# Antibody Fv mutations against the S1 domain of ribonuclease E

The antibody covered a patch of β-strands and adjoining loops on the S1 motif domain of Mycobacterium tuberculosis ribonuclease E. This surface combined aliphatic side chains and a tyrosine with aspartates and accessible backbone groups.

Target sequence: GNIYLGIVQNVLPSMEAAFVDIGRGRNGVLYAGEVNWDAAGLGGADRKIEQALKPGDYVVVQVSKDPVGHKGARLTTQ

Starting Fv: VH: EVQLQQSGPELVKPGASVKMSCKASGYTFTNYVMHWVKQKPGQGLEWIGYIYPGIDLIKYNEKFKGKATLTSDKSSSTAYMELSSLTSEDSAVYYCARYDRQLYWGQGTLVTVSA VL: DIVMTQSPATLSVTPGDRVSLSCRASQSVSSFLHWYRQKSHESPRLLIKYASTLASGIPSRFSGSGSGSDFTLSINSVEPEDVGVYYCQNTNPNPVTFGSGTKLEIK

All structures and effects on binding described here were computed, and none was tested by experiment. Positions were numbered sequentially along each chain, without an antibody numbering scheme. Each trial was compared with the parent sequence, the best design up to that point.

## Light-chain N to T at position 94

The mutation N to T at light-chain position 94, in CDR-L3, scored below the parent sequence. The asparagine had hydrogen-bonded to the backbone of target L5 and rested against target G23, whereas threonine made no lasting contact. New contacts appeared elsewhere, but the backbone hydrogen bond from light-chain T91 to target Y58 was lost. The shorter, branched side chain probably could not reach the strand as the amide had.

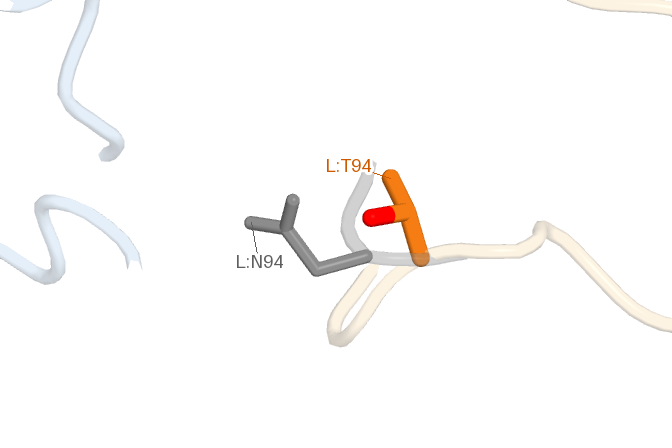
Light-chain N to T at position 94, with the old side chain gray and the new one orange; target residues, blue in the close-ups, are too distant to appear here. The close-ups each come from a single predicted structure, whose polar contacts are dashed; some don't hold up in repeat predictions, and the text doesn't count them.

## Heavy-chain R to K at position 101

Changing R to K at heavy-chain position 101, in CDR-H3, was predicted to destabilize the complex severely. Arginine had formed a salt bridge with target D57 and packed against target K54. The lysine variant could not be placed reliably on the target. Since the positive charge remained, the reach or broad hydrogen-bonding geometry of the guanidinium group may have mattered too.

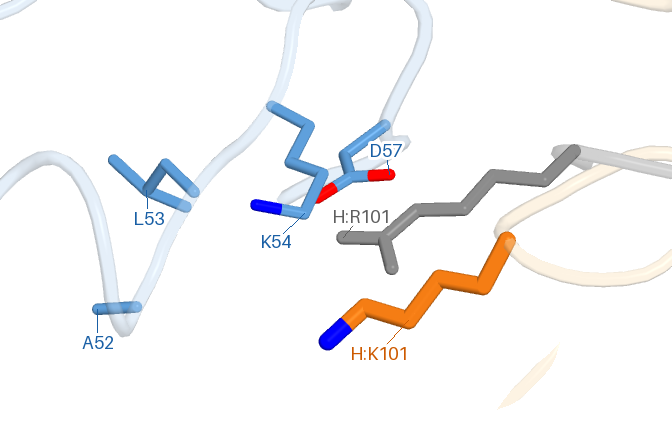
Heavy-chain R to K at position 101, with target A52, L53, K54 and D57.

## Light-chain T to Y at position 91

With T to Y at light-chain position 91, in CDR-L3, the design scored above the parent sequence. Threonine had offered only a backbone hydrogen bond to target Y58. Tyrosine kept that bond, packed against target I7, G56 and Y58, and added a hydrogen bond to the G56 backbone. Its ring likely filled unused space while bringing a polar group within reach of the target's main chain.

Elsewhere, heavy-chain I55 and L57 gained contact with target I3 and Y4, respectively, while heavy-chain R101 lost its packing against target K54. The mutation was carried forward.

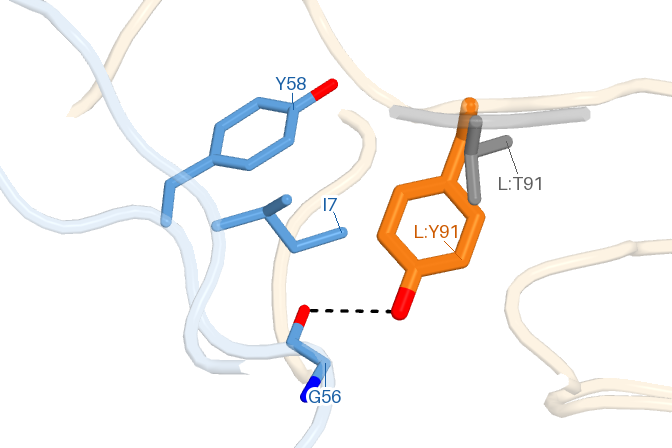
Light-chain T to Y at position 91, with target I7, G56 and Y58.

## Light-chain P to L at position 93

The design with P to L at light-chain position 93 scored far below the parent sequence. This CDR-L3 proline had nestled against target L5, I7 and Y58, and its replacement left no dependable model of the complex. Leucine is also nonpolar, so the loss may have reflected proline's compact shape or its restraint of the loop backbone.

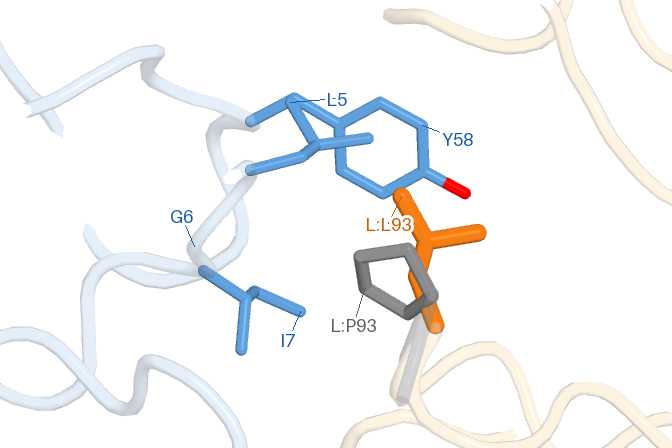
Light-chain P to L at position 93, overlaid on the parent pose with target L5, G6, I7 and Y58.

## Heavy-chain R to L at position 101

A large destabilization of the complex was predicted for R to L at heavy-chain position 101. Leucine could not reproduce the salt bridge to target D57, and the variant's binding orientation was uncertain. Together with the lysine result, this suggested that neither charge nor aliphatic bulk alone could stand in for arginine.

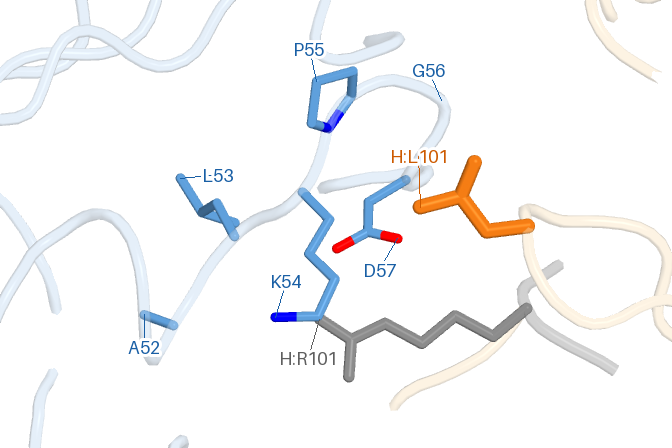
Heavy-chain R to L at position 101, with target residues A52 through D57.

## Light-chain N to G at position 94

Replacing N with G at light-chain position 94 scored far below the parent sequence. No convincing bound arrangement emerged. Glycine removed the side chain that had met the target L5 backbone and G23, and it may also have loosened CDR-L3. As with threonine, the missing amide was a plausible cause.

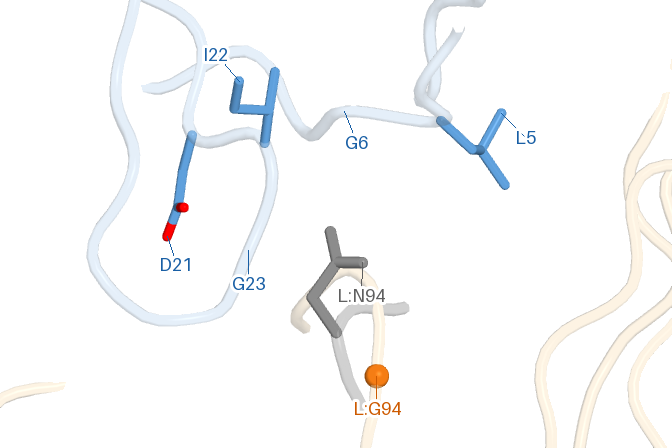
Light-chain N to G at position 94, with target L5, G6, D21, I22 and G23.

## Light-chain F to R at position 32

In CDR-L1, F to R at light-chain position 32 was predicted to destabilize the complex greatly. The phenylalanine had lain across target I7, Q9, P55 and G56, while the arginine variant had no well-defined placement. A flat, nonpolar ring probably suited this uncharged patch better than a flexible cation, which is costly to shield from water.

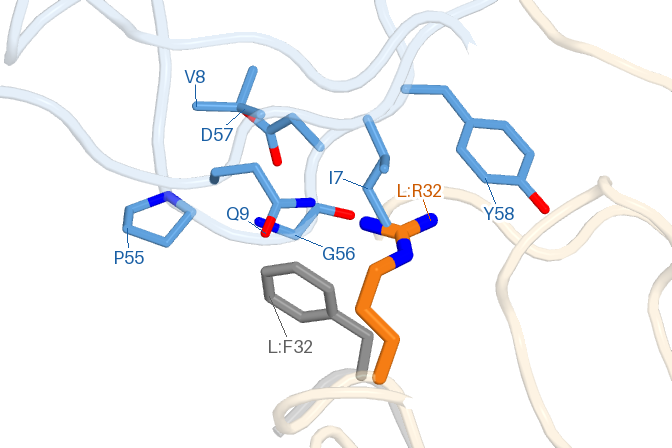
Light-chain F to R at position 32, overlaid on the parent pose with target I7 through Q9 and P55 through Y58.

## Heavy-chain H to M at position 35

The mutation H to M at heavy-chain position 35, in CDR-H1, scored below the parent sequence. Histidine had both hydrogen-bonded to target Y58 and packed against it, but methionine only grazed it. Heavy-chain V33 also lost contact with that tyrosine, although light-chain Y50 now met target G56. The weaker hold on Y58 suggested that this position benefited from a polar ring.

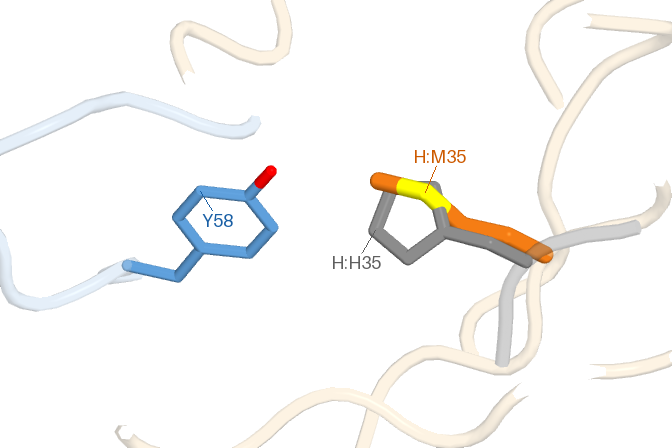
Heavy-chain H to M at position 35, with target Y58.

## Heavy-chain V to H at position 33

When heavy-chain position 33 changed from V to H, the design scored far below the parent sequence. The CDR-H1 valine had fitted against target L5 and Y58. With histidine there, the model could not settle on a trustworthy complex. The imidazole may have been too large or too polar for this hydrophobic spot.

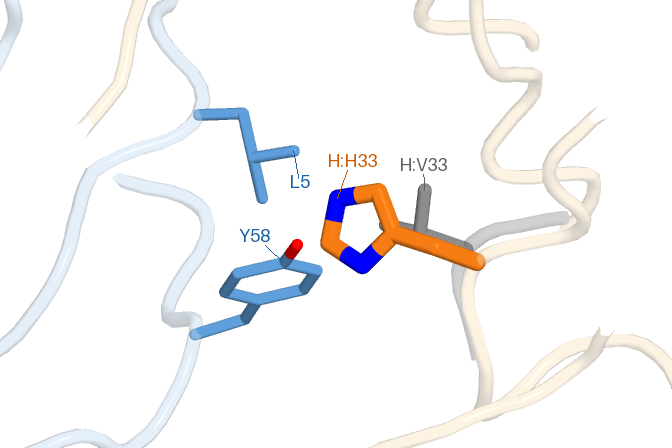
Heavy-chain V to H at position 33, overlaid on the parent pose with target L5 and Y58.

## Light-chain N to F at position 92

The mutation N to F at light-chain position 92, in CDR-L3, was predicted to destabilize the complex strongly. Asparagine had packed against target I7 and hydrogen-bonded to target D21. Phenylalanine touched both but could not form that bond, probably leaving the carboxylate poorly satisfied beside a nonpolar ring. Despite some gains elsewhere, heavy-chain L57 lost contact with target Y4 and L5, and light-chain F32 with target P55.

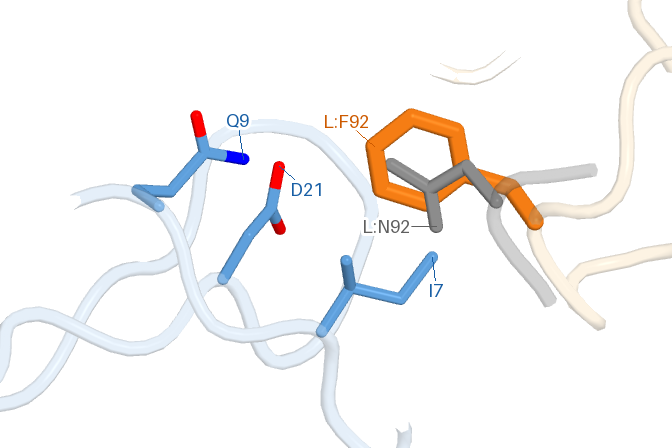
Light-chain N to F at position 92, with target I7, Q9 and D21.

## Heavy-chain framework unchanged, light-chain N to K at position 94

Introducing N to K at light-chain position 94 scored far below the parent sequence. The asparagine's contacts with target L5 and G23 gave way to a complex too uncertain to interpret. Lysine can donate hydrogen bonds, but it is long and charged. Taken with threonine and glycine, it pointed to a preference for a neutral amide of asparagine's length.

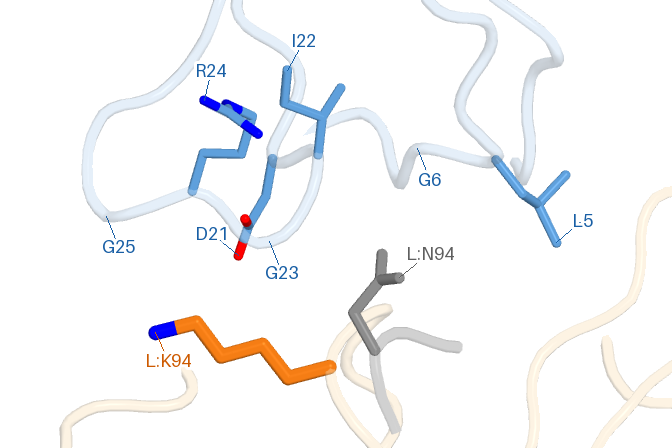
Light-chain N to K at position 94, with target L5, G6 and D21 through G25.

## Heavy-chain Y to Q at position 50

For Y to Q at heavy-chain position 50, in CDR-H2, the prediction was a sharply destabilized complex. Tyrosine had packed against target L5, and the glutamine variant yielded no credible binding mode. A flexible polar side chain presumably made a poor substitute for the ring's broad face against leucine.

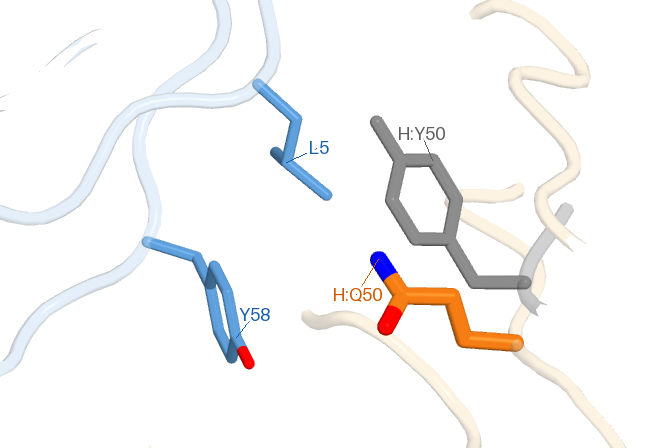
Heavy-chain Y to Q at position 50, with target L5 and Y58.

## Heavy-chain Y to W at position 99

The mutation Y to W at heavy-chain position 99, in CDR-H3, was predicted to stabilize the complex. Both side chains only brushed target Y58, so direct contact did not explain the gain. However, the neighboring heavy-chain D100 and R101 each acquired a hydrogen bond to the Y58 backbone. The larger ring may have positioned the loop to make these bonds, outweighing a newly close approach between the like charges of heavy-chain D100 and target D57. The tryptophan was retained in the parent sequence.

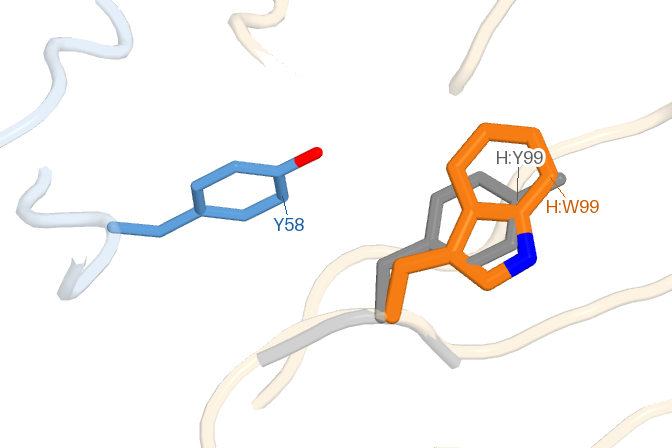
Heavy-chain Y to W at position 99, with target Y58.

## Heavy-chain R to Y at position 101

Substituting R with Y at heavy-chain position 101 scored far below the parent sequence. By this stage arginine packed against target D57, formed a salt bridge with it and hydrogen-bonded to the target Y58 backbone. Tyrosine, like lysine and leucine, gave no reliable complex, strengthening the inference that the site needed arginine's combination of charge and shape.

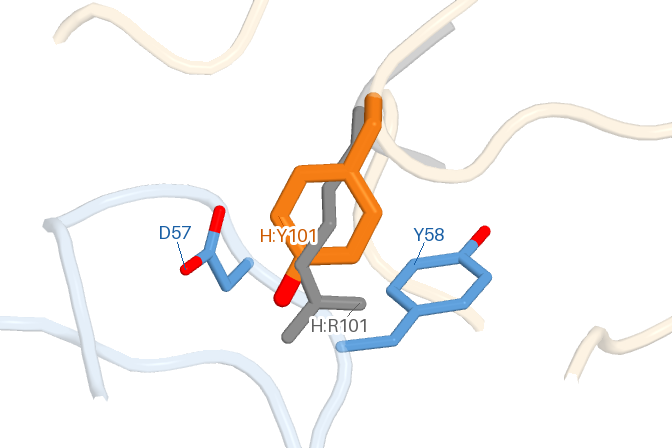
Heavy-chain R to Y at position 101, overlaid on the parent pose with target D57 and Y58.

## Heavy-chain I to R at position 55

The design with I to R at heavy-chain position 55, in CDR-H2, scored about level with the parent sequence. Both residues packed against target I3. Heavy-chain L57 also reached I3, while heavy-chain R101 lost its hydrogen bond to the target Y58 backbone. Arginine's aliphatic stem could plausibly replace isoleucine while leaving the charge in solvent. The parent sequence kept its isoleucine.

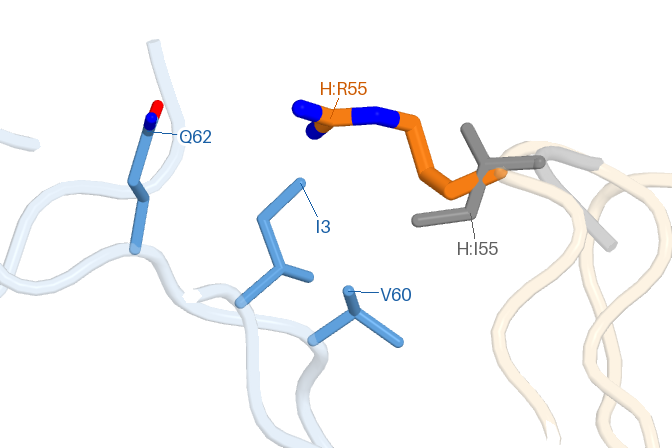
Heavy-chain I to R at position 55, with target I3, V60 and Q62.

## Heavy-chain Y to W at position 50

Little change in stability was predicted for Y to W at heavy-chain position 50. Tryptophan preserved the packing against target L5, although heavy-chain L57 lost contact with that residue and light-chain N92 with target I7. Either aromatic ring appeared adequate, and the extra bulk brought no net benefit, so tyrosine stayed.

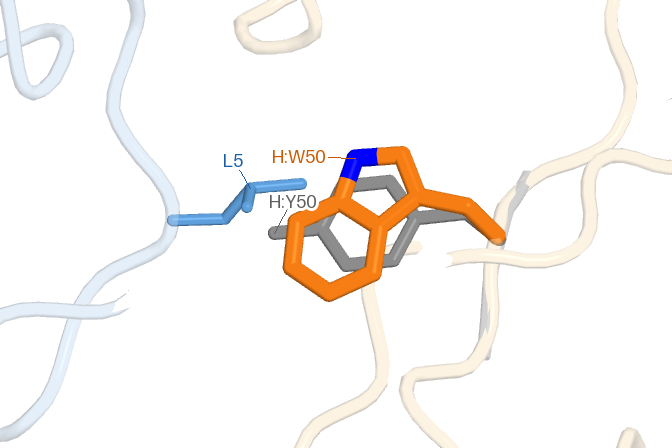
Heavy-chain Y to W at position 50, with target L5.

## Heavy-chain Y to R at position 50

Changing Y to R at heavy-chain position 50 scored far below the parent sequence. Arginine still touched target L5, and heavy-chain Y52 joined it there, but heavy-chain I55 and L57 lost their contacts with target I3 and Y4. Alongside the glutamine and tryptophan results, this suggested that touching L5 was insufficient and that an uncharged aromatic face was preferred.

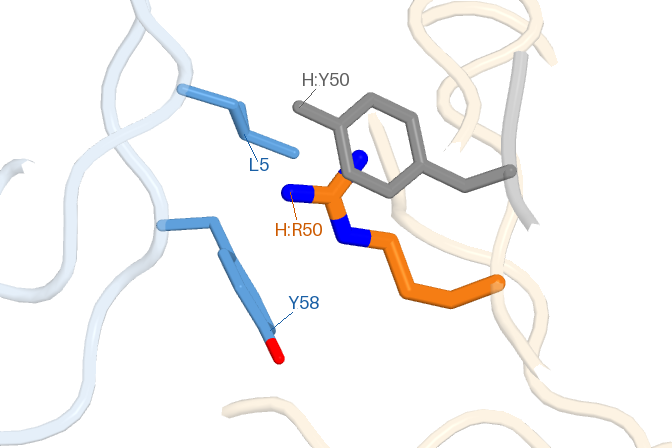
Heavy-chain Y to R at position 50, with target L5 and Y58.

## The resulting Fv

The best design combined T to Y at light-chain position 91 with Y to W at heavy-chain position 99. It scored far above the starting design, and its modeled interface carried moderate confidence.

Final Fv: VH: EVQLQQSGPELVKPGASVKMSCKASGYTFTNYVMHWVKQKPGQGLEWIGYIYPGIDLIKYNEKFKGKATLTSDKSSSTAYMELSSLTSEDSAVYYCARWDRQLYWGQGTLVTVSA VL: DIVMTQSPATLSVTPGDRVSLSCRASQSVSSFLHWYRQKSHESPRLLIKYASTLASGIPSRFSGSGSGSDFTLSINSVEPEDVGVYYCQNYNPNPVTFGSGTKLEIK

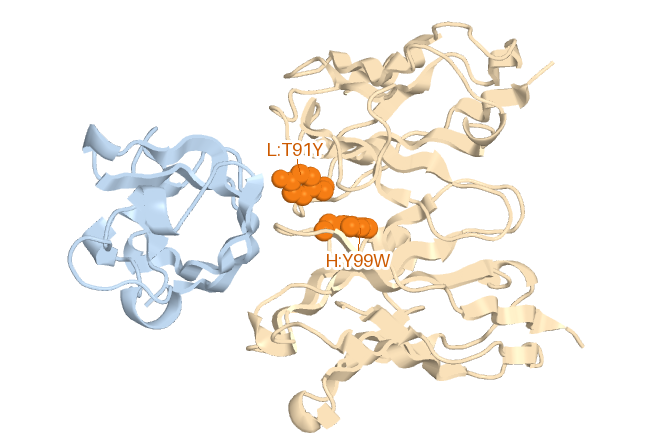
The whole final complex, with the target pale blue, the Fv pale orange and the side chains that differ from the start as orange spheres.

## What the predictions favored on this surface

The modeled interface centered on target L5, I7 and Y58. The predictions favored compact nonpolar residues against them, at heavy-chain V33 and light-chain P93, and aromatic rings at heavy-chain position 50 and light-chain positions 32 and 91. Tyrosine at light-chain 91 also reached the target G56 backbone, while tryptophan at heavy-chain 99 seemed to help indirectly, through CDR-H3.

The polar sites preferred specific partners: heavy-chain R101 for target D57, heavy-chain H35 for target Y58, light-chain N92 for target D21, and light-chain N94 for the target L5 backbone. Heavy-chain position 55 accepted either isoleucine or arginine. The predictions argued against putting charged or polar groups in place of the central packing residues, trading hydrogen bonds for nonpolar bulk, or replacing the CDR-H3 arginine, even with lysine.